Q: The target is a putative transcriptional regulator from Psychroflexus.

Target sequence: MKDDFPKQGEILISDPSLLGDDIFTRSVILINYIDEVDVVGFILNKAADMKLKEILPSIKNDYDIYIGGPVEQDSLYFIHTVPELIPNSVEVNHGIYWGGQFEAIEDLLNNNTITPQQIKFFVGYTGWKKNQLKQELSVKSWIINRPLNLGEIFSTDKLREFWKEKMRLIGGEYLIWSNAPDNPNYN

Starting minibinder: SLPPIIKIKNLKVIMKIFFVSFPNLPEEELEEFIDIMETSKNEEEMLERLIELMKKVGKKYYRR

In silico complex, binder last:
């Protein structure tokens, strides 16, 4: 599976076989961190339908919360594009960072120095042992995609357009098969 | 260098996260949730038991 393993900053898109999965149905996952044993990601497109102020009442502006995954859902995490404003951030890939000194964030969120286009909040994360992810890739549970650009990651509308584009690609492959004379079970 | 982590201690918030995450919770785990709500001594115990249930559900059904 040498060519079929994601790199840090790449995207996993759930296969239609996961449509019955409560957490991972229709998911677009940023691979945030890879080490020798573990892979950690955030589901980018699963809204929790809550605002950050519900967790942190001192936050006055609206920031949406996302379900990052099923692991440690009592913990808040974030990704951002402003490492110069948030010390001790860790780079994911070109221009995307995670974490950093939390004390710097509240005032910056309240005075609009940081905006919703620059930071994204998650409860929980998605984690695999490398061997587990290799097995899931081998049965095609995930489609590996190149990194999203900054505008896509932090925009609900653009992330939805990305997802739709990938669904059209899958649908186009389906239409190719449906033109075969002996494929009555395609739909 | 690990990022700062904030632990959420608000029971209402944790319940909302749980049901948004698992909208089709199997009957066994739904019964366990109900038992937590009925038998916990106070909100602190309720929160601890709910977080434990959330970990169990995450491991049992998603293994991630």
């Amino acid at each position: 599976m040498k060519d079929d393993f994601p790199k840090q900053g790449e995207i996993l898109i759930s296969d239609p076989s996961l449509l019955g999965d409560d957490i991972f149905t229709r998911s677009v996952i940023l691979i945030n961190y890879i080490d020798e044993v573990d892979v950690v990601g955030f589901i980018l497109n699963k809204a929790a339908d809550m605002k950050l102020k519900e967790i942190l009442p001192s936050i006055k502006n609206d920031y949406d919360i996302y379900i990052g995954g099923p692991v440690e859902q009592d913990s808040l995490y974030f990704i951002h594009t402003v490492p110069e404003l948030i010390p001790n951030s860790v780079e994911v890939n070109h221009g995307i960072y995670w974490g950093g000194q939390f004390e710097a964030i509240e005032d910056l969120l309240n005075n609009n120095t940081i905006t919703p286009q620059q930071i994204k909040f998650f409860v929980g994360y998605t984690g695999w042992k490398k061997n587990q992810l290799k097995q899931e890739l081998s049965v095609k549970s995930w489609i590996i995609n190149r990194p999203l650009n900054l505008g896509e990651i932090f925009s609900t509308d653009k992330l939805r357009e990305f997802w739709k584009e990938k669904m059209r690609l899958i649908g186009g492959e389906y239409l190719i098969w449906s033109n075969a004379p002996d494929n009555p079970n395609y739909n | 260098s690990l990022p700062p982590i904030i632990k959420i201690k608000n029971l209402k918030v944790i319940m909302k996260i749980f049901f948004v995450s698992f909208p089709n919770l199997p009957e066994e785990e739904l019964e366990e949730f109900i038992d937590i709500m009925e038998t916990s001594k106070n909100e602190e115990e309720m929160l601890e038991r709910l977080i434990e249930l959330m970990k169990k559900v995450g491991k049992k059904y998603y293994r991630r």

A: All structures and binding effects here come from computation, not measurement.

Q: The first variant puts asparagine in place of Ile6, methionine in place of Ile8 and tyrosine in place of Ile51. On the target, Ile6 touches Leu56, Leu76 and Phe102, Ile8 touches Ile55 and Asp74, and Ile51 meets Asp74. What happens?

A: Predicted affinity decreases sharply. Asn6 keeps a backbone hydrogen bond to target Leu76 but loses the hydrophobic packing, while Met8 adds target Ser75 and Val123, and Tyr51 stays against Asp74. A polar side chain on a greasy patch is a plausible cause, though no substitution is isolated.

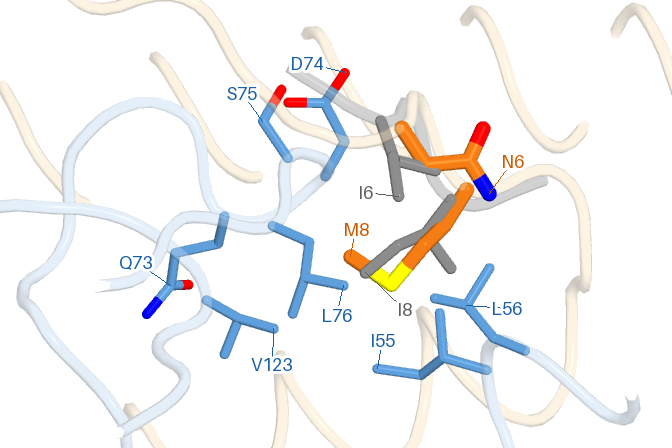
Methionine in place of Ile8 and asparagine in place of Ile6 near target Ile55, Asp74 and Leu76, with old side chains gray, new ones orange and target residues blue. These views use one predicted model apiece and draw its polar contacts as dashes; some don't hold up in repeat predictions, and the text doesn't count them.

Q: What about leucine in place of Val20, which rests on target Ala48 and Ile67, and glutamate in place of Tyr62, which covers target Asp21, Ile23, Phe24 and Pro70?

A: The pair is predicted to be harmless, but brings no gain and is not kept. Leu20 only grazes the target, and Glu62 shifts to target Val71. A new hydrogen bond from binder Tyr61 to target Asp22 may offset the lost packing.

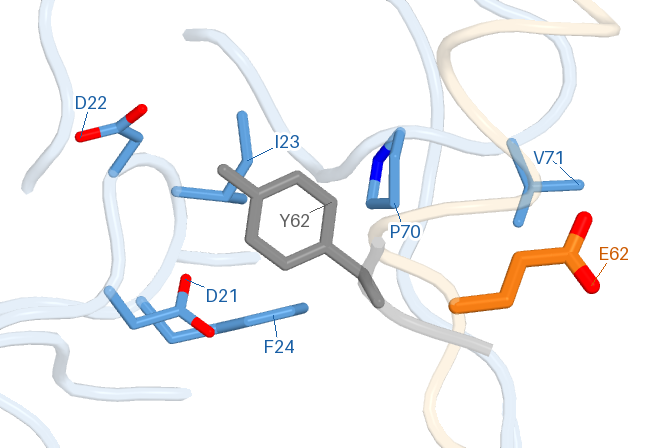
Glutamate in place of Tyr62, with target Ile23, Phe24, Pro70 and Val71.

Q: Next come asparagine in place of Pro4, leucine in place of Ile6 and leucine in place of Pro23. Pro4 skims target Leu76, Ile6 sits on the target's Leu56 patch, and Pro23 meets target Asp22.

A: This variant ranks worse. Asn4 hydrogen-bonds to the backbone of target Gly100, but Leu6 loses target Phe102 and Leu23 hardly reaches Asp22. Removing two prolines may also loosen the binder's loops.

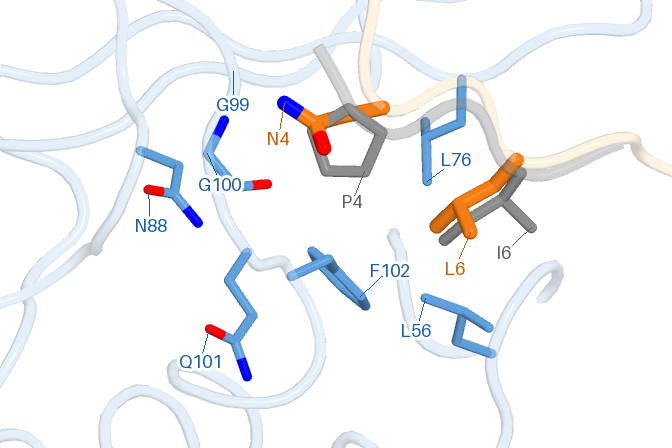
Leucine in place of Ile6 and asparagine in place of Pro4, with target Leu76, Gly100 and Phe102.

Q: And leucine in place of Ile5, with glutamine in place of Arg64? Ile5, on the binder's strand, touches target Tyr77. Arg64 lies against target Phe24, Thr126 and Trp128 and forms a salt bridge with Glu136.

A: Computed binding goes up, and this becomes the parent sequence. Leu5 makes a backbone hydrogen bond with target Leu76 and nestles among Leu76, Phe78 and Phe102, while Gln64 merely brushes target Gln132. Better strand pairing and burial may outweigh the lost arginine contacts, but the credit belongs to the pair.

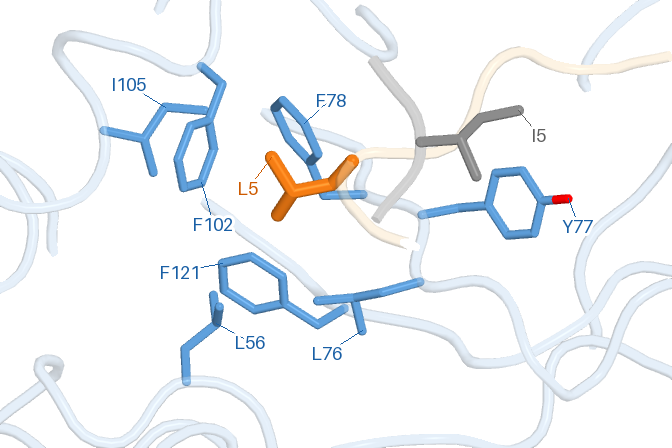
Leucine in place of Ile5, with target Leu76, Tyr77, Phe78 and Phe102.

Q: How does serine in place of Ile8 fare with phenylalanine in place of Gly58? Ile8 contacts target Ile55 and Asp74, and Gly58 scarcely reaches target Pro70.

A: It ranks far worse. Ser8 keeps only the backbone bond to Asp74. Phe58 reaches target Pro70 and Val71, but binder Tyr61 loses target Asp21, Asp22 and Ile23. Lost hydrophobic bulk at position 8 or crowding at 58 could be responsible.

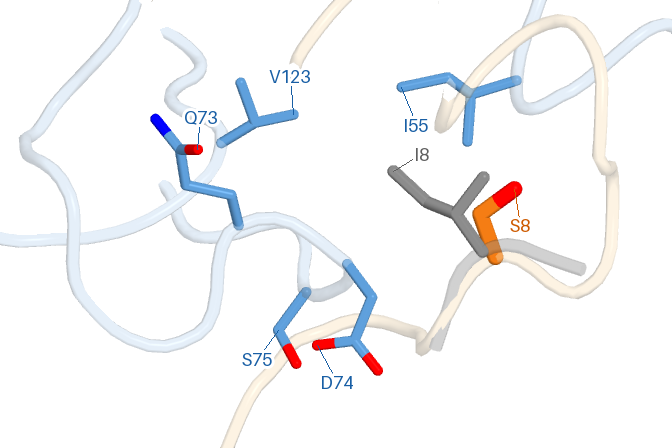
Serine in place of Ile8, with target Ile55, Asp74 and Val123.

Q: Consider tyrosine in place of Ser1, which grazes target Tyr125, and leucine in place of Lys16. That lysine touches target Met50, bonds to the Asp49 backbone and pairs with Glu54.

A: Predicted affinity decreases. Tyr1 still makes little contact, and Leu16 retains only Met50. Leucine can supply neither the salt bridge nor the side-chain hydrogen bond, which probably explains the loss.

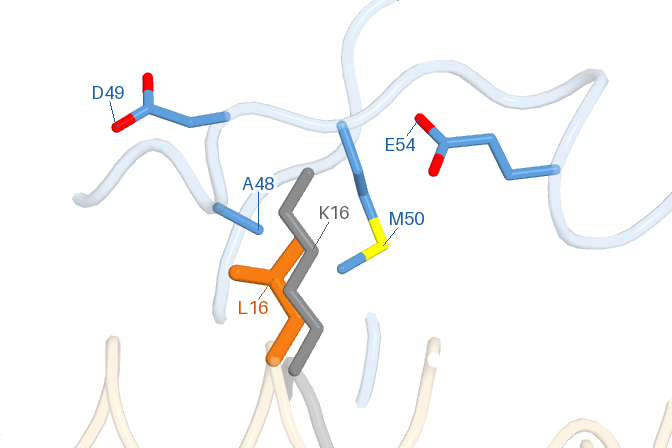
Leucine in place of Lys16, with target Asp49, Met50 and Glu54.

Q: What of phenylalanine in place of Ile6, now on target Leu56 and Leu76, and arginine in place of Tyr61, which lies along target Asp21, Asp22, Ile23 and Pro70?

A: Computed binding is about unchanged, so the parent sequence stays. Phe6 adds target Ile55, while Arg61 finds no lasting partner. Binder Tyr62 picks up target Asp21, perhaps compensating for its neighbour.

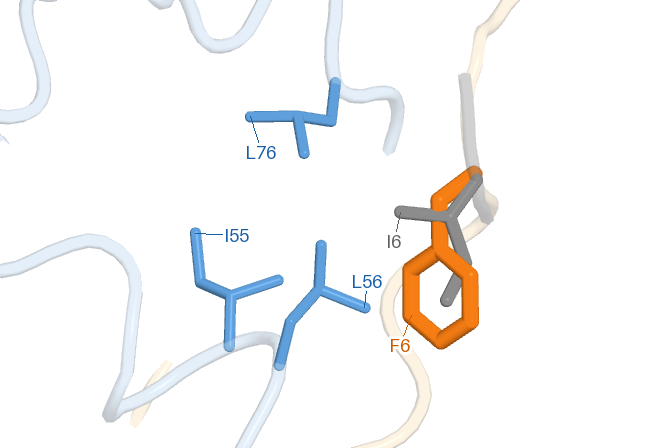
Phenylalanine in place of Ile6, with target Ile55, Leu56 and Leu76.

Q: Another variant has lysine in place of Leu5, phenylalanine in place of Val13 and phenylalanine in place of Val20. Leu5 occupies the target's Phe78 patch, Val13 touches target Met50 and Ile55, and Val20 touches target Ala48.

A: Together they are predicted to be harmful. Both rings broaden their contacts, and Lys5 forms a salt bridge with target Glu72, but it gives up the hydrophobic patch and the Leu76 backbone bond. That loss may contribute, as may crowding by the rings.

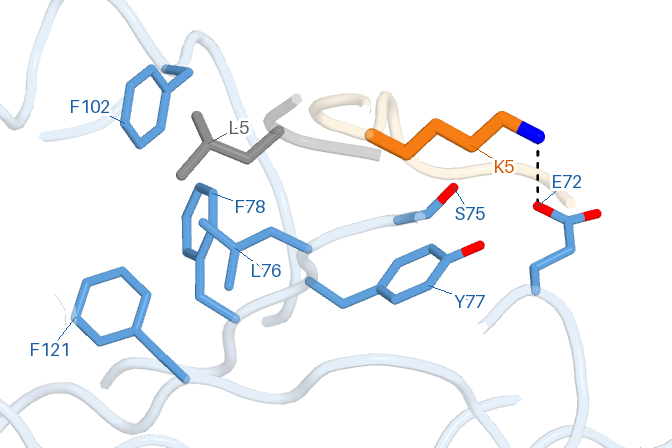
Lysine in place of Leu5, with target Glu72, Leu76, Tyr77 and Phe78.

Q: Suppose phenylalanine in place of Val13 comes with leucine in place of Asn24 and phenylalanine in place of Tyr61? Val13 sits on target Met50 and Ile55, Asn24 hydrogen-bonds to target Asp22, and Tyr61 leans on that same loop.

A: Computed binding goes down steeply. Phe13 adds target Glu54, but Leu24 has no stable contact, and Phe61 keeps only target Ile23 and Pro70. The likely cost is stripping polar partners from the target's acidic loop.

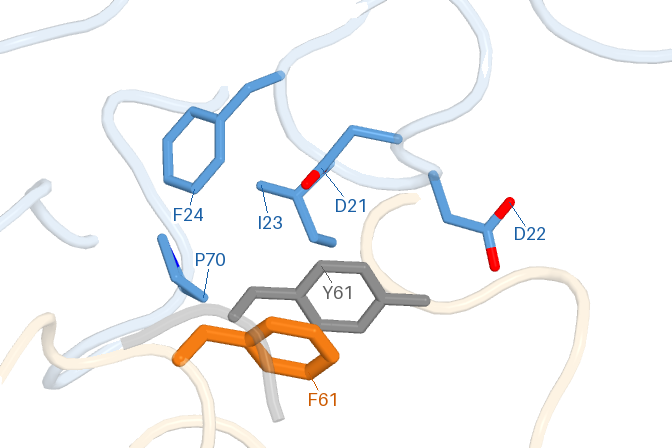
Phenylalanine in place of Tyr61, with target Asp21, Asp22, Ile23 and Pro70.

Q: Now take isoleucine in place of Leu5, isoleucine in place of Ser21 and arginine in place of Gln64. Leu5 holds the target's Phe78 patch, Ser21 hydrogen-bonds to target Gln73, and Gln64 brushes target Gln132.

A: The result ranks far worse, although Ile5 keeps the leucine's contacts and Arg64 regains its salt bridge with target Glu136. Ile21 presses against target Ile23, Ile67 and Gln73 without the hydrogen bond, and binder Val13 loses its packing. The extra bulk may displace the binder's first helix.

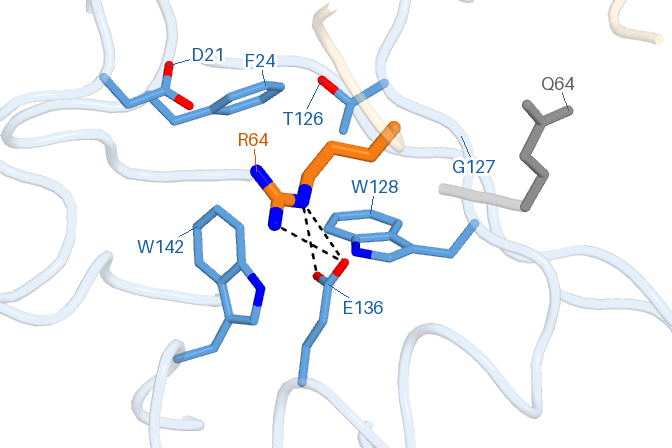
Arginine in place of Gln64, with the old binder overlaid on the new pose near target Phe24, Trp128 and Glu136.

Q: What about leucine in place of Val20, aspartate in place of Phe22 and phenylalanine in place of Met54? The old residues touch target Ala48, Ile23 and Gln73, respectively.

A: Predicted affinity decreases. Leu20 stays on Ala48 and Phe54 adds target Asp74, but the binder's new Asp22 loses Ile23 and sits near the target's own Asp22. Trading hydrophobic contact for charge repulsion probably hurts.

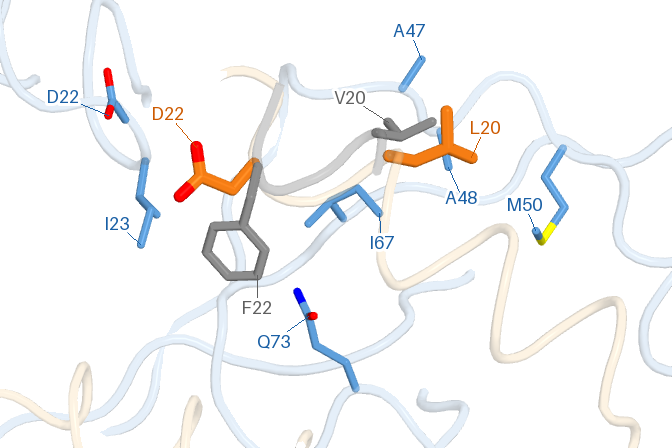
Leucine in place of Val20 and aspartate in place of Phe22, with target Asp22, Ile23 and Ala48.

Q: And isoleucine in place of Leu5, valine in place of Ile17 and isoleucine in place of Tyr62? Leu5 fills the target's Phe78 patch, Ile17 meets target Met50, Gln73 and Val123, and Tyr62 meets target Pro70 and Val71.

A: This ranks about level with the parent sequence, which stays. Val17 keeps the same partners, Ile62 keeps Val71, and Ile5 moves to target Ser75 and Tyr77. The contacts do not explain why leaving the patch costs so little here.

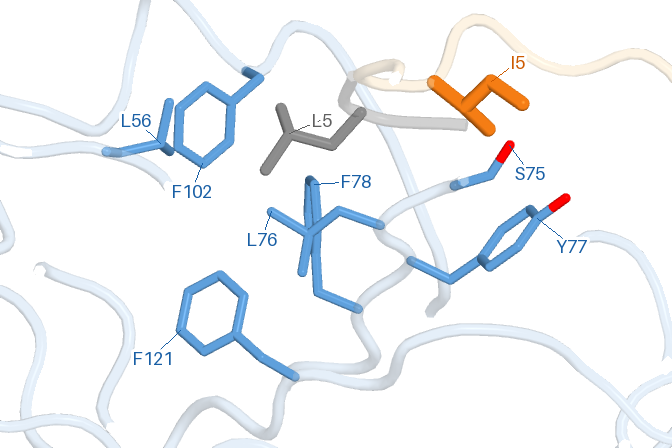
Isoleucine in place of Leu5, with target Ser75, Tyr77, Phe78 and Phe102.

Q: Next are glutamate in place of Pro3, glutamate in place of Val20 and alanine in place of Gly58. Pro3 touches target Trp98, Val20 touches target Ala48, and Gly58 skims target Pro70.

A: The combination is predicted to be helpful, and all three enter the parent sequence. Glu3 makes little contact, Glu20 hydrogen-bonds to the backbone of target Asp49 despite their like charges, and Ala58 settles against Pro70. The new bond, the snugger fit and alanine's preference for helices could each contribute.

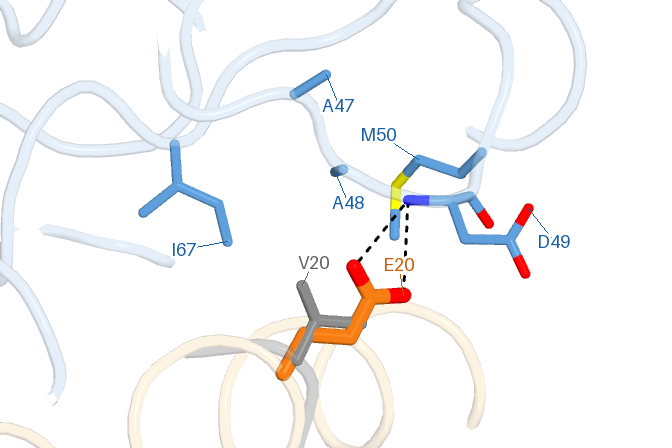
Glutamate in place of Val20, with target Ala48, Asp49 and Ile67.

Q: What follows from tyrosine in place of Ile6, which touches target Ile55, Leu56 and Leu76, and isoleucine in place of Glu20, which bonds to target Asp49?

A: Computed binding goes down. Tyr6 keeps the same partners. Ile20 rests on target Ala48 and Ile67 without the hydrogen bond, and binder Lys16 no longer lies against Asp49. This suggests that the Asp49 contacts matter, though tyrosine's hydroxyl may also suit its greasy surroundings poorly.

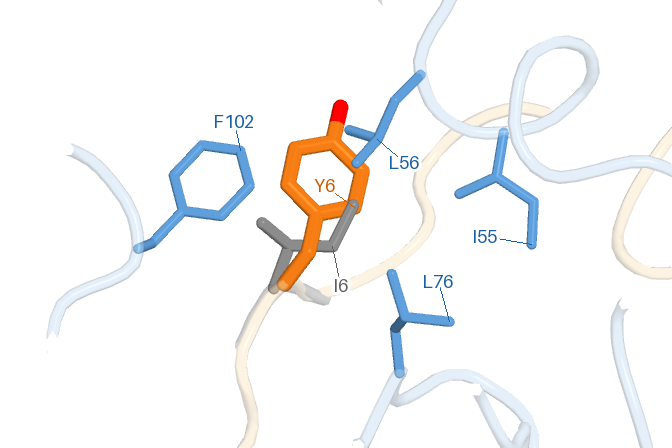
Tyrosine in place of Ile6, with target Ile55, Leu56, Leu76 and Phe102.

Q: How about valine in place of Ile6, aspartate in place of Glu29 and glycine in place of Arg63? Ile6 covers the target's Leu56 patch, Glu29 has no regular partner, and Arg63 touches target Gln132 and pairs with Glu136.

A: Predicted affinity hardly moves, and nothing is carried forward. Val6 keeps target Leu56 and Leu76, Asp29 stays off the interface, and Gly63 loses the salt bridge. That pairing seems dispensable, perhaps because it is near the chain's end.

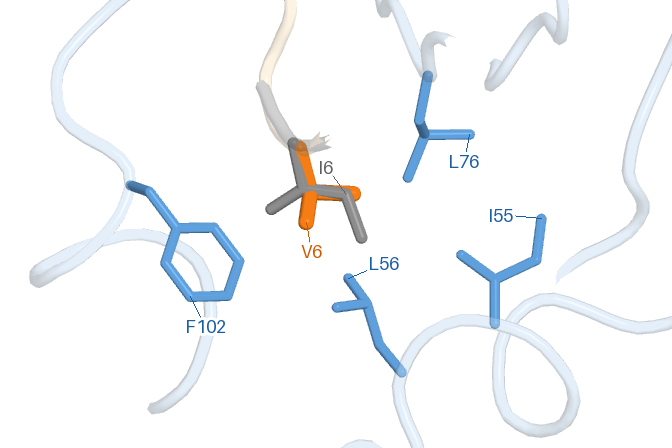
Valine in place of Ile6, with target Ile55, Leu56 and Leu76.

Q: What if valine in place of Leu5 accompanies arginine in place of Ile8 and threonine in place of Leu25? Leu5 sits among target Leu76, Phe78 and Phe102, Ile8 touches target Ile55 and Asp74, and Leu25 grazes target Asp22.

A: Predicted affinity decreases greatly. Val5 keeps Phe78, Phe102 and the backbone bond to Leu76, and Thr25 remains peripheral. Arg8 hydrogen-bonds to the Ile55 backbone but no longer rests against Asp74, and binder Lys16 loses its salt bridge with target Glu54. A long, charged side chain in this largely hydrophobic spot may unsettle its neighbours.

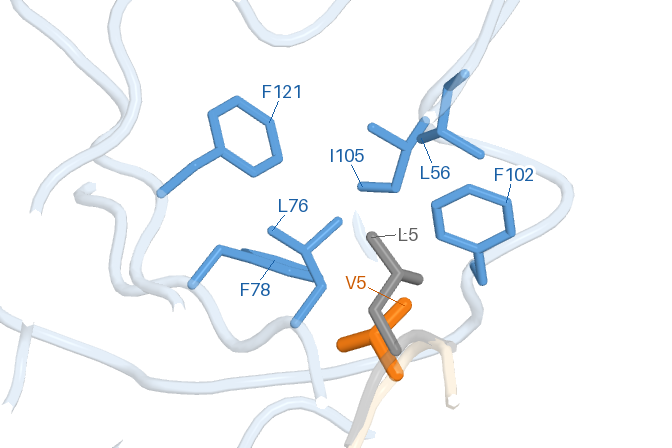
Valine in place of Leu5, with target Leu76, Phe78 and Phe102.

Q: And valine in place of Ile6, which lies on target Ile55, Leu56 and Leu76, with tryptophan in place of Phe22, which touches target Ile23?

A: These are predicted to be harmless, leaving the parent sequence as it is. Val6 holds only target Leu76, while Trp22 keeps Ile23 and adds target Asp22. This loop position apparently has room for a larger ring.

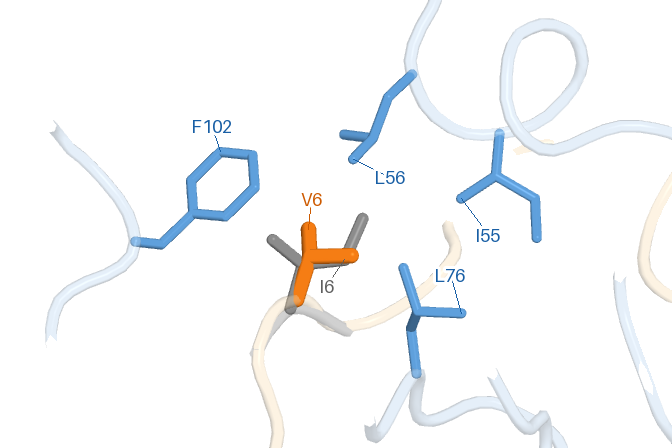
Valine in place of Ile6, with target Ile55, Leu56, Leu76 and Phe102.

Q: How does valine in place of Ile6, on that same patch, fare with methionine in place of Ile14, which touches target Asp74?

A: It ranks about the same and is not kept. Val6 touches target Leu56 and Leu76, and Met14 stays against Asp74. Both substitutions preserve hydrophobic character, which probably explains the tolerance.

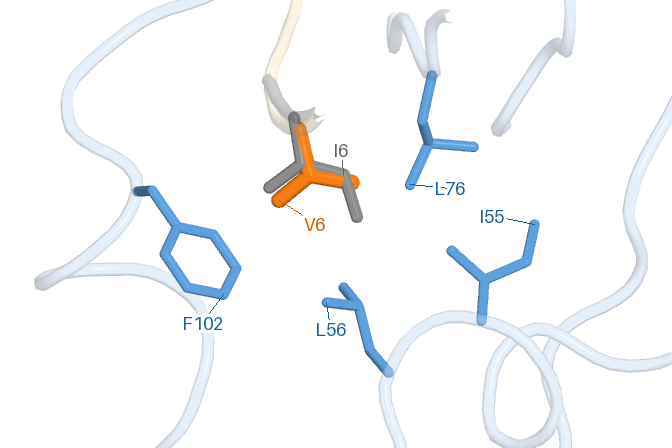
Valine in place of Ile6, beside target Ile55, Leu56 and Leu76.

Q: Which design ranks best overall?

A: The one with glutamate in place of Pro3, leucine in place of Ile5, glutamate in place of Val20, alanine in place of Gly58 and glutamine in place of Arg64. It ranks far better than the start, and its interface is predicted with confidence.

Final minibinder: SLEPLIKIKNLKVIMKIFFESFPNLPEEELEEFIDIMETSKNEEEMLERLIELMKKVAKKYYRQ

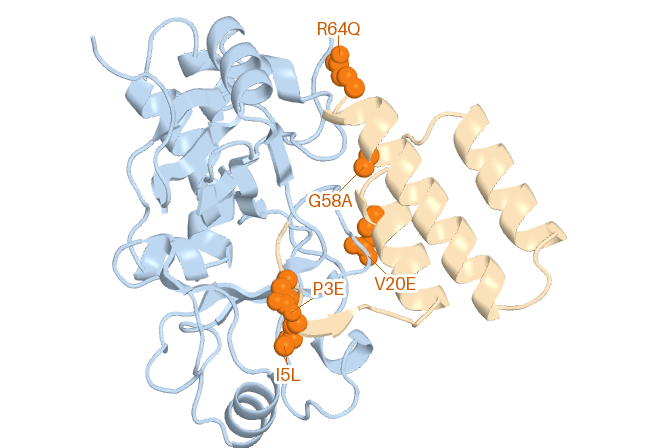
The whole final complex, with the target pale blue, the binder pale orange and the side chains that differ from the start as orange spheres.

Q: What does this target want from a binder?

A: The predictions favor a short stretch whose backbone pairs with target Asp74 and Leu76, with hydrophobic side chains at binder positions 5, 6 and 8. Leu5 reaches target Phe78 and Phe102, position 6 tolerates valine or phenylalanine as well as isoleucine, and Ile8 meets target Ile55. Nearby, binder Leu2 sits in an aromatic cluster, though no variant tests it.

Further along, they favor modest hydrophobic side chains at binder positions 13 and 17 against target Met50, an aromatic ring at 22 and a small residue at 58. Polar contacts complete the interface: binder Lys16 with target Glu54, Glu20 with the target's Asp49 backbone, Ser21 with target Gln73 and Asn24 with target Asp22.

They disfavor polar or charged side chains at binder positions 5, 6 and 8, an acid at 22, and hydrophobic replacements for those four polar residues. Every variant combines substitutions, so each of these preferences remains an inference.